Nanobody design against a Pseudomonas DUF3077 protein

The target was a DUF3077 domain-containing protein from Pseudomonas, possibly a single domain of it. The site lay mostly on helices, with a short stretch of loop. All structures and outcomes described here were computed, and none was measured.

Target sequence: MNRLTAVTRQESFAGRADAPLLSVNAGVPVTDALEHASCLLASVKYLAGAMGHEMLSADEGAFTIQYLTDMAKALVDAAAMGCQAHGRGERHGQDS

Starting nanobody (VHH): QVQLVESGGGLVQAGGSLRLSCAASGINLSYYQMGWYRQAPGKERELVAGIVPLPGTAYYADSVKGRFTISRDNAKNTVYLQMNSLKPEDTAVYYCAAEFALRGSLEYWGQGTQVTVSS

The predicted pose of the binder on its target:
């Protein structure tokens, strides 16, 4: 009955590959991480649409979209790795 | 029982200013893409300004850039449109709209507030 929920694995991003500036925290419920990533991607959709209609310039929008996408990607990757680790523990049974 | 209620419209001379408010009930605006639209007589409704929930970036139609500012006060669950340097061409009914960020198919609209700019 007391099954652990899947949680994120740490996922570094931003900056140099050998010296990342940011990371997704390990131990966050996967559903929370994915909901946040979804909100970030919704913002990307609206900002990209605004740029396509010339309501937002490249100077105002492109770096913001890149940053939001980088964050969303890191959240998705952290969640995916967390799901894989959770399934591996359940398959072996003895990890719990 | 979601409601968006616009206020702050009225008659103003060219060059003047107005601040429109969109007060929400039944939803938390901090999770919504918010937009101000306007419709002049005989014309199509057009998006004037929008603001995304994260990171709160605003965007504007070219016709209002530099004159209008959209902002959000989450404590009051209210979105504003500050309109400066008003022109007769800004005369329209102004509508507030909200779209839920997690699902873009849920839209809410206010009933509109009239803005009339006299020369």
């Amino acid at each position: 009955m007391n099954r652990l929920t899947a949680v994120t694995r740490q996922e570094s991003f931003a900056g140099r590959a050998d010296a990342p500036l940011l990371s997704v925290n390990a131990g966050v419920p996967v559903t929370d991480a994915l909901e946040h990533a979804s909100c970030l991607l919704a913002s990307v959709k609206y900002l990209a649409g605004a740029m396509g209609h010339e309501m937002l310039s490249a100077d105002e929008g492109a770096f913001t979209i890149q940053y939001l996408t980088d964050m969303a990607k890191a959240l998705v990757d952290a969640a995916a790795m967390g799901c894989q680790a959770h399934g591996r523990g359940e398959r072996h049974g003895q990890d719990s | 029982q979601v409601q968006l209620v616009e206020s702050g419209g009225g008659l103003v001379q060219a060059g003047g200013s107005l601040r429109l408010s969109c007060a929400a009930s039944g939803i938390n605006l901090s999770y919504y893409q918010m937009g101000w639209y306007r419709q002049a007589p005989g014309k199509e409704r057009e998006l004037v300004a929008g603001i995304v929930p994260l990171p709160g970036t605003a965007y504007y139609a070219d016709s209002v850039k530099g004159r209008f500012t959209i902002s959000r006060d989450n404590a009051k669950n209210t979105v504003y449109l500050q309109m400066n340097s008003l022109k007769p061409e800004d005369t329209a009914v102004y509508y507030c709209a909200a779209e839920f960020a997690l699902r873009g198919s849920l839209e809410y609209w206010g009933q509109g507030t009239q803005v009339t700019v006299s020369s």

Residues were numbered sequentially along each chain, not by an antibody scheme. Mutations were always in the nanobody, and each mutant was compared with the parent, the best design up to that point. The starting nanobody had no reliably modelled binding position.

V52Y, in CDR2, reduced predicted binding. Neither the valine nor the larger tyrosine version docked convincingly, so no contacts could explain the difference.

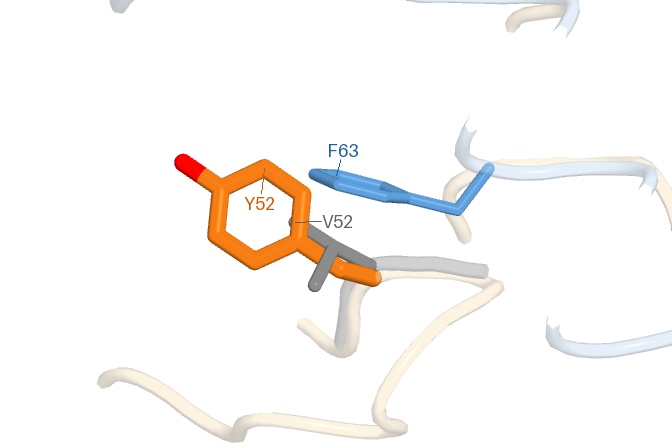
V52Y near target Phe63, with the old binder laid onto the new pose; in close-ups the old side chain is gray, the new one orange and target residues blue. In every panel, a dashed line is a polar contact in that particular model; the text follows the consensus of the predictions, so the two can differ.

A58W+Y59V+E99Y was expected to reduce affinity. It moved aromatic bulk within CDR2 and removed a negative charge from CDR3, but the binding position remained uncertain.

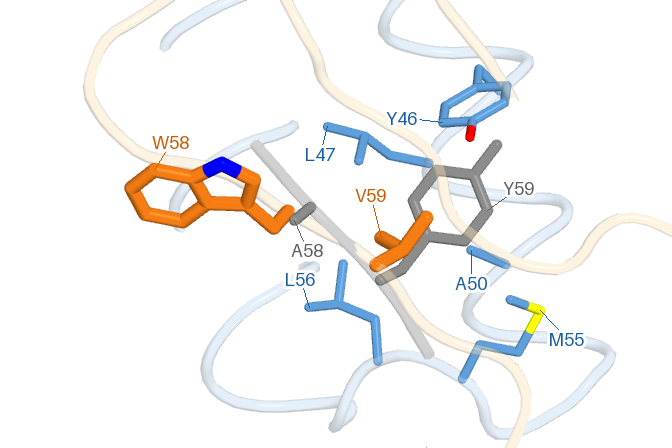
Y59V and A58W with target Tyr46, Leu47, Ala50, Met55 and Leu56.

Y59G lowered predicted binding. Glycine removed an aromatic side chain and would loosen the backbone, though without a dependable complex the cause stayed unknown.

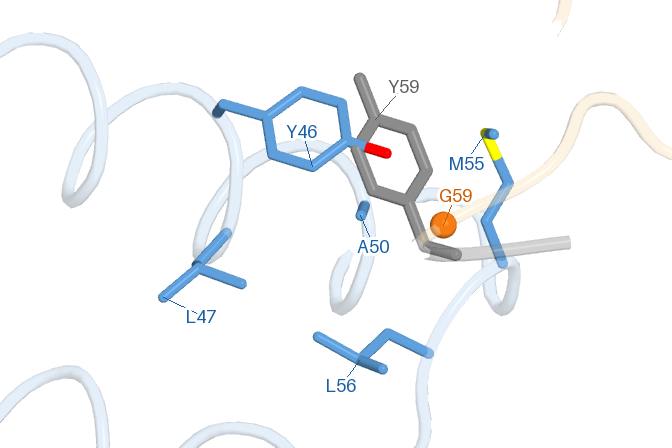
Y59G with target Tyr46, Leu47, Ala50, Met55 and Leu56.

With P53F+L54R+Y59F, all in CDR2, predicted binding was reduced. This mutant also lacked a credible docking, and the starting sequence remained the parent.

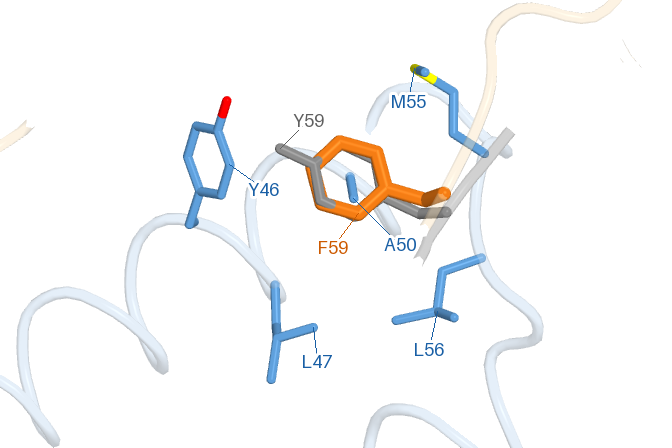
Y59F with target Tyr46, Leu47, Ala50, Met55 and Leu56.

L54I+E99A+G104E was expected to enhance affinity greatly, and became the parent. A defined interface now appeared. In CDR2, Ile54 rested against target Leu40 and made a backbone hydrogen bond to target Ser43. In CDR3, Glu104 formed a salt bridge with target Lys45, while Ala99 only grazed target Tyr46. Moving the acid from position 99 to 104 plausibly put it where it had a partner, but the mutations were not separated.

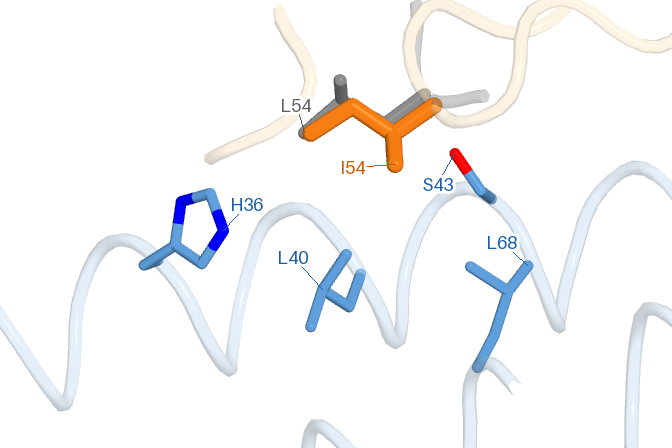
L54I with target His36, Leu40, Ser43 and Leu68.

P55S+Y59L+L102E sharply reduced predicted binding, and the defined interface was lost. In the parent, Pro55 lay against target Thr64 and Leu68, Tyr59 covered target Leu47, Ala50, Met55 and Leu56, and Leu102 met target Glu35 and Cys39. The mutant probably gave up nonpolar packing while bringing an acid close to the target's Glu35.

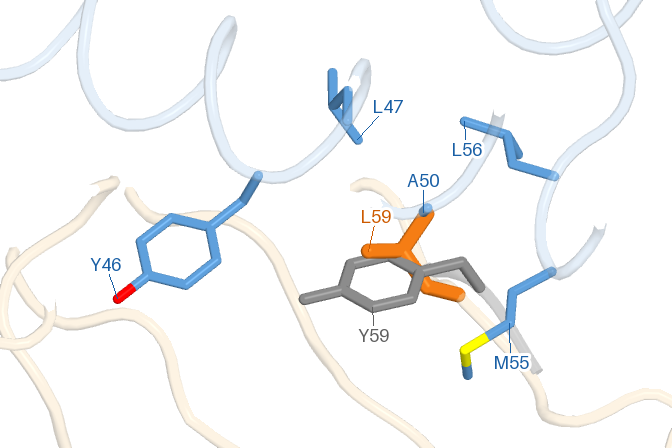
Y59L, laid onto the earlier design's pose, with target Tyr46, Leu47, Ala50, Met55 and Leu56.

P53F+Y59P+A101S was expected to reduce affinity greatly, and no reliable complex remained. The parent's Pro53 had just brushed target Ser43, and its Ala101 had sat against target Cys39. Proline at 59 could hardly cover the patch that tyrosine had, and may have distorted the backbone, although the other mutations could also have contributed.

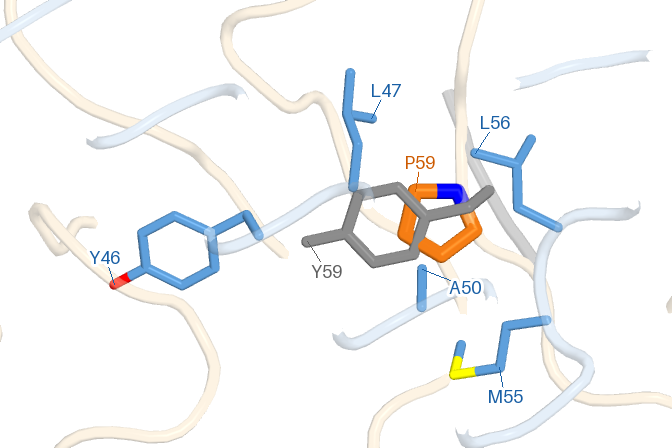
Y59P, laid onto the earlier design's pose, with target Tyr46, Leu47, Ala50, Met55 and Leu56.

Y31R+Q33N+L102F improved predicted binding and was carried forward. In CDR1, Tyr31 had made no consistent contact, whereas Arg31 formed a salt bridge with target Glu35. Asn33 leaned on target Tyr46, as glutamine had. Phe102 lay against target Glu35 and Ser38, where leucine had met Glu35 and Cys39, and added a backbone hydrogen bond to Ser38. The charge pair and the larger ring were both plausible sources of the gain.

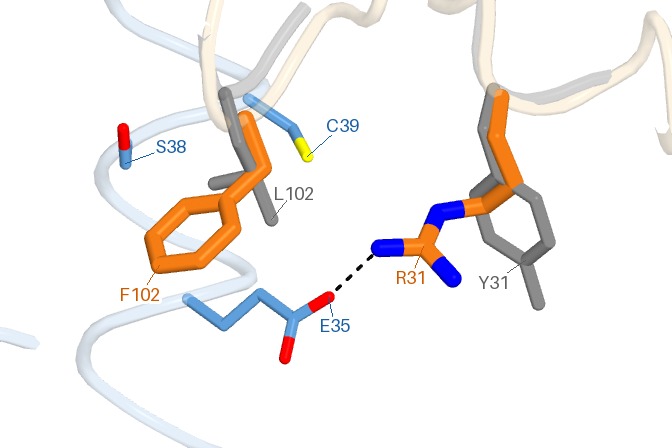
L102F and Y31R with target Glu35, Ser38 and Cys39.

For R31K+P55Y+F102E, predicted binding fell steeply, and the mutant had no trustworthy docking. Lys31 kept the positive charge, but Glu102 replaced a ring beside target Glu35 with a like charge. Tyrosine may also have been too large for the space that Pro55 filled against target Thr64 and Leu68.

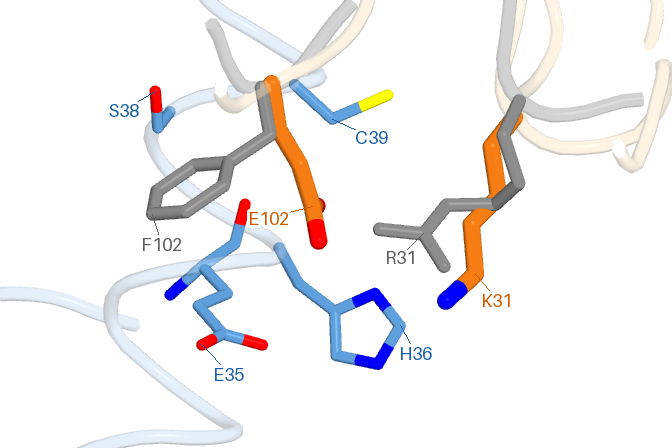
F102E and R31K with target Glu35, His36, Ser38 and Cys39.

R31Y+N33Q+I54L, which restored three starting residues, was expected to reduce affinity. Tyr31 touched target Cys39 instead of pairing with target Glu35, and Gln33 still met target Tyr46. Leu54 kept the contact with target Leu40 but not the hydrogen bond to target Ser43. Elsewhere, the Ala101 contact, the Phe102 hydrogen bond and the Glu104 salt bridge disappeared, suggesting that CDR3 had shifted too.

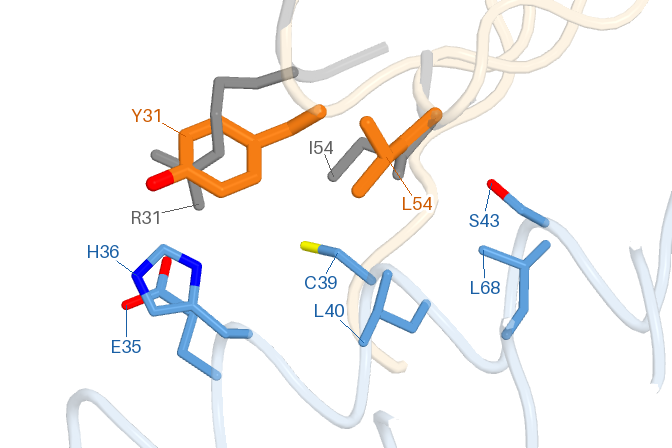
I54L and R31Y with target Glu35, His36, Cys39, Leu40, Ser43 and Leu68.

E104Y alone greatly reduced predicted binding. Glu104 had paired with target Lys45 and rested on target Tyr46, whereas the tyrosine mutant had no dependable binding position. The neutral ring could not form the salt bridge and may also have crowded the helix.

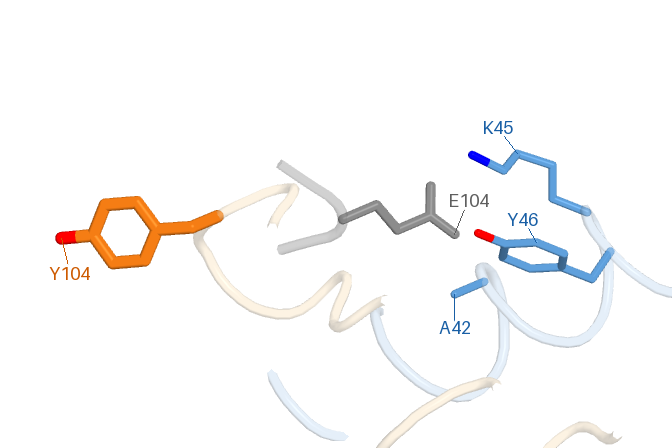
E104Y, laid onto the earlier design's pose, with target Ala42, Lys45 and Tyr46.

P53A was expected to enhance affinity, and became the parent. Like proline, Ala53 made only glancing contact with target Ser43, but its neighbour Val52 gained a contact with target Tyr46. Removing the proline ring may have let CDR2 settle more closely against the helix.

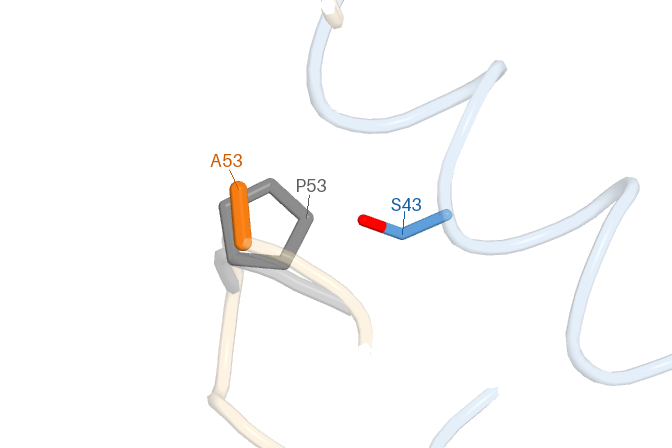
P53A with target Ser43.

T57S+Y59K+E104Q caused a large drop in predicted binding, leaving no credible complex. Ser57 lacked the methyl group of the threonine that had touched target Leu47. Lys59 introduced a charge where tyrosine had covered the nonpolar patch, and Gln104 lacked the charge that had paired with target Lys45. Any of these could have contributed.

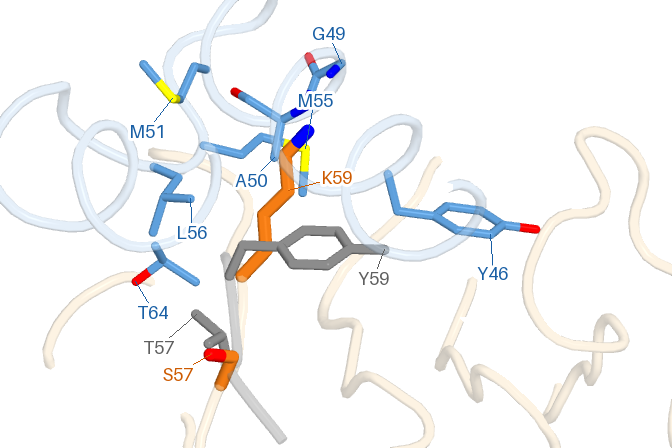
Y59K and T57S, laid onto the earlier design's pose, with target residues including Tyr46, Ala50, Met55, Leu56 and Thr64.

Predicted binding was reduced by R31Y+N33Q+E104D. Tyr31 lost the salt bridge to target Glu35 and found no stable substitute, while Gln33 stayed on target Tyr46. Asp104 still paired with target Lys45, but the shorter acid no longer lay against target Ala42 and Tyr46. Val52 also lost target Tyr46, and Tyr59 lost target Leu47, consistent with a looser fit.

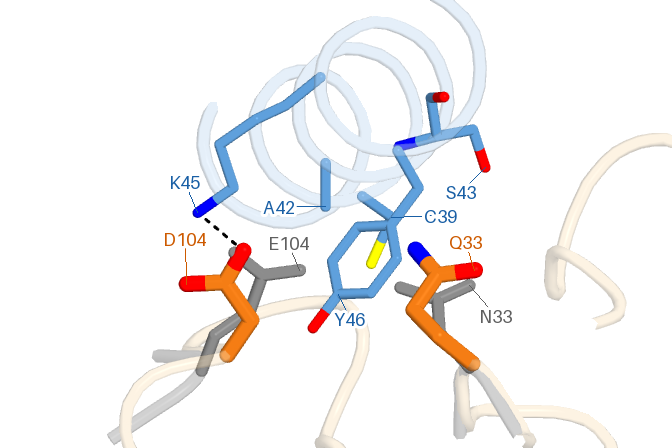
E104D and N33Q with target Cys39, Ala42, Ser43, Lys45 and Tyr46.

N33Q+A58L+E104H was expected to reduce affinity greatly. Gln33 kept target Tyr46 and added a hydrogen bond to target Ser43, and Leu58, like alanine, only skimmed target Leu56. His104, however, held none of the glutamate's contacts. Val52 and Tyr59 again lost target Tyr46 and Leu47, respectively, and framework Tyr60 lost its backbone hydrogen bond with target Met55. The new hydrogen bond apparently could not offset these losses.

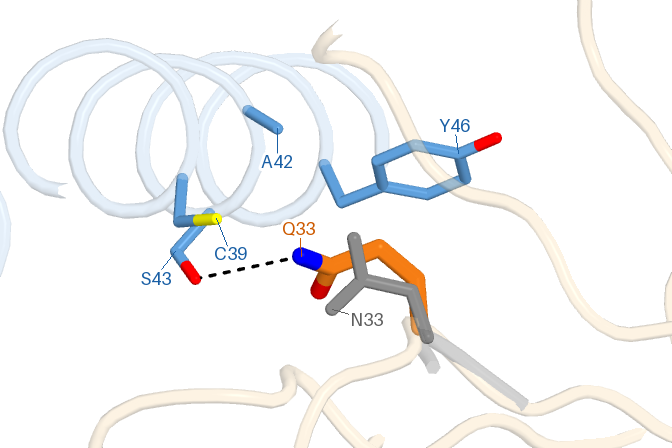
N33Q with target Cys39, Ala42, Ser43 and Tyr46.

E104M reduced predicted binding, though less than tyrosine had at this position. Methionine lay along target Ala42 and Lys45, but the glutamate's salt bridge was gone, and neither it nor Val52 touched target Tyr46. A flexible chain of similar length thus seemed to preserve some packing without making up for the charge.

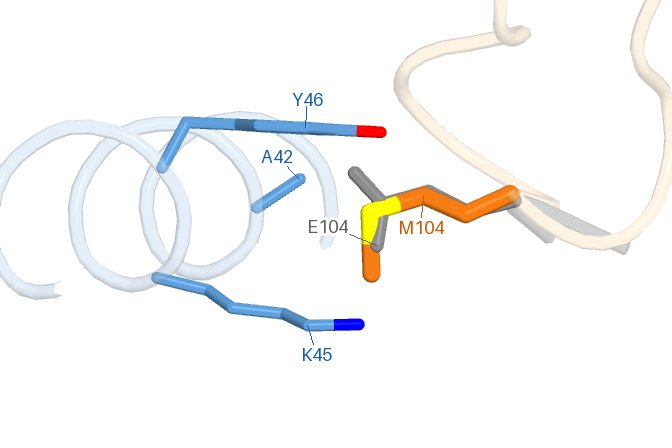
E104M with target Ala42, Lys45 and Tyr46.

The best design overall was the parent produced by P53A, carrying Y31R+Q33N+P53A+L54I+E99A+L102F+G104E. Its predicted binding was greatly improved over the start, and its interface was modelled with confidence.

Best design: QVQLVESGGGLVQAGGSLRLSCAASGINLSRYNMGWYRQAPGKERELVAGIVAIPGTAYYADSVKGRFTISRDNAKNTVYLQMNSLKPEDTAVYYCAAAFAFRESLEYWGQGTQVTVSS

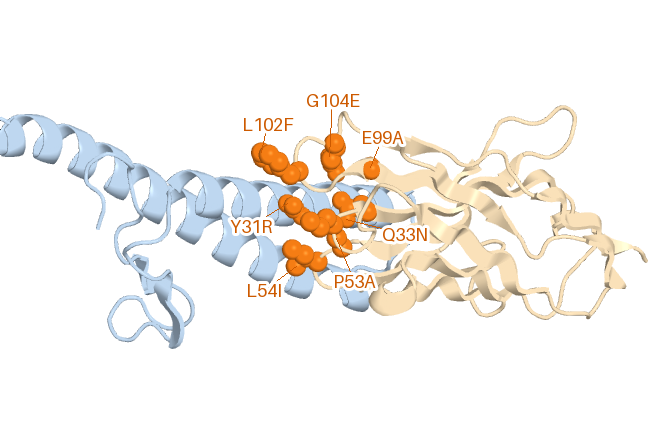
The whole final complex, with the target pale blue, the binder pale orange and side chains that differ from the start as orange spheres.

The predictions favored a largely nonpolar interface supported by complementary charges. The clearest preference was for glutamate at binder position 104, long enough to lie against target Ala42 and Tyr46 while pairing with Lys45. Near target Glu35, they favored arginine at 31 and phenylalanine at 102, with Asn33 on target Tyr46 and Ala101 on target Cys39, although none of these was tested alone.

In CDR2, the favored arrangement had a small alanine at 53 and compact side chains around it: Val52 on target Ser43, Tyr46 and Leu47, Ile54 on target Leu40, Pro55 on target Thr64 and Leu68, and Thr57 on target Leu47. The ring of Tyr59 covered target Leu47, Ala50, Met55 and Leu56. The binder's framework held the target loop, with its own Leu47, Tyr60 and Lys65 meeting target Met55, and Lys65 also hydrogen bonding to the backbone of target Glu54.

The predictions argued most directly against removing the charge at 104. They also disfavored every mutant that replaced Tyr59 or Pro55, or put an acid at 102 beside target Glu35, though most of that evidence came from combined mutations.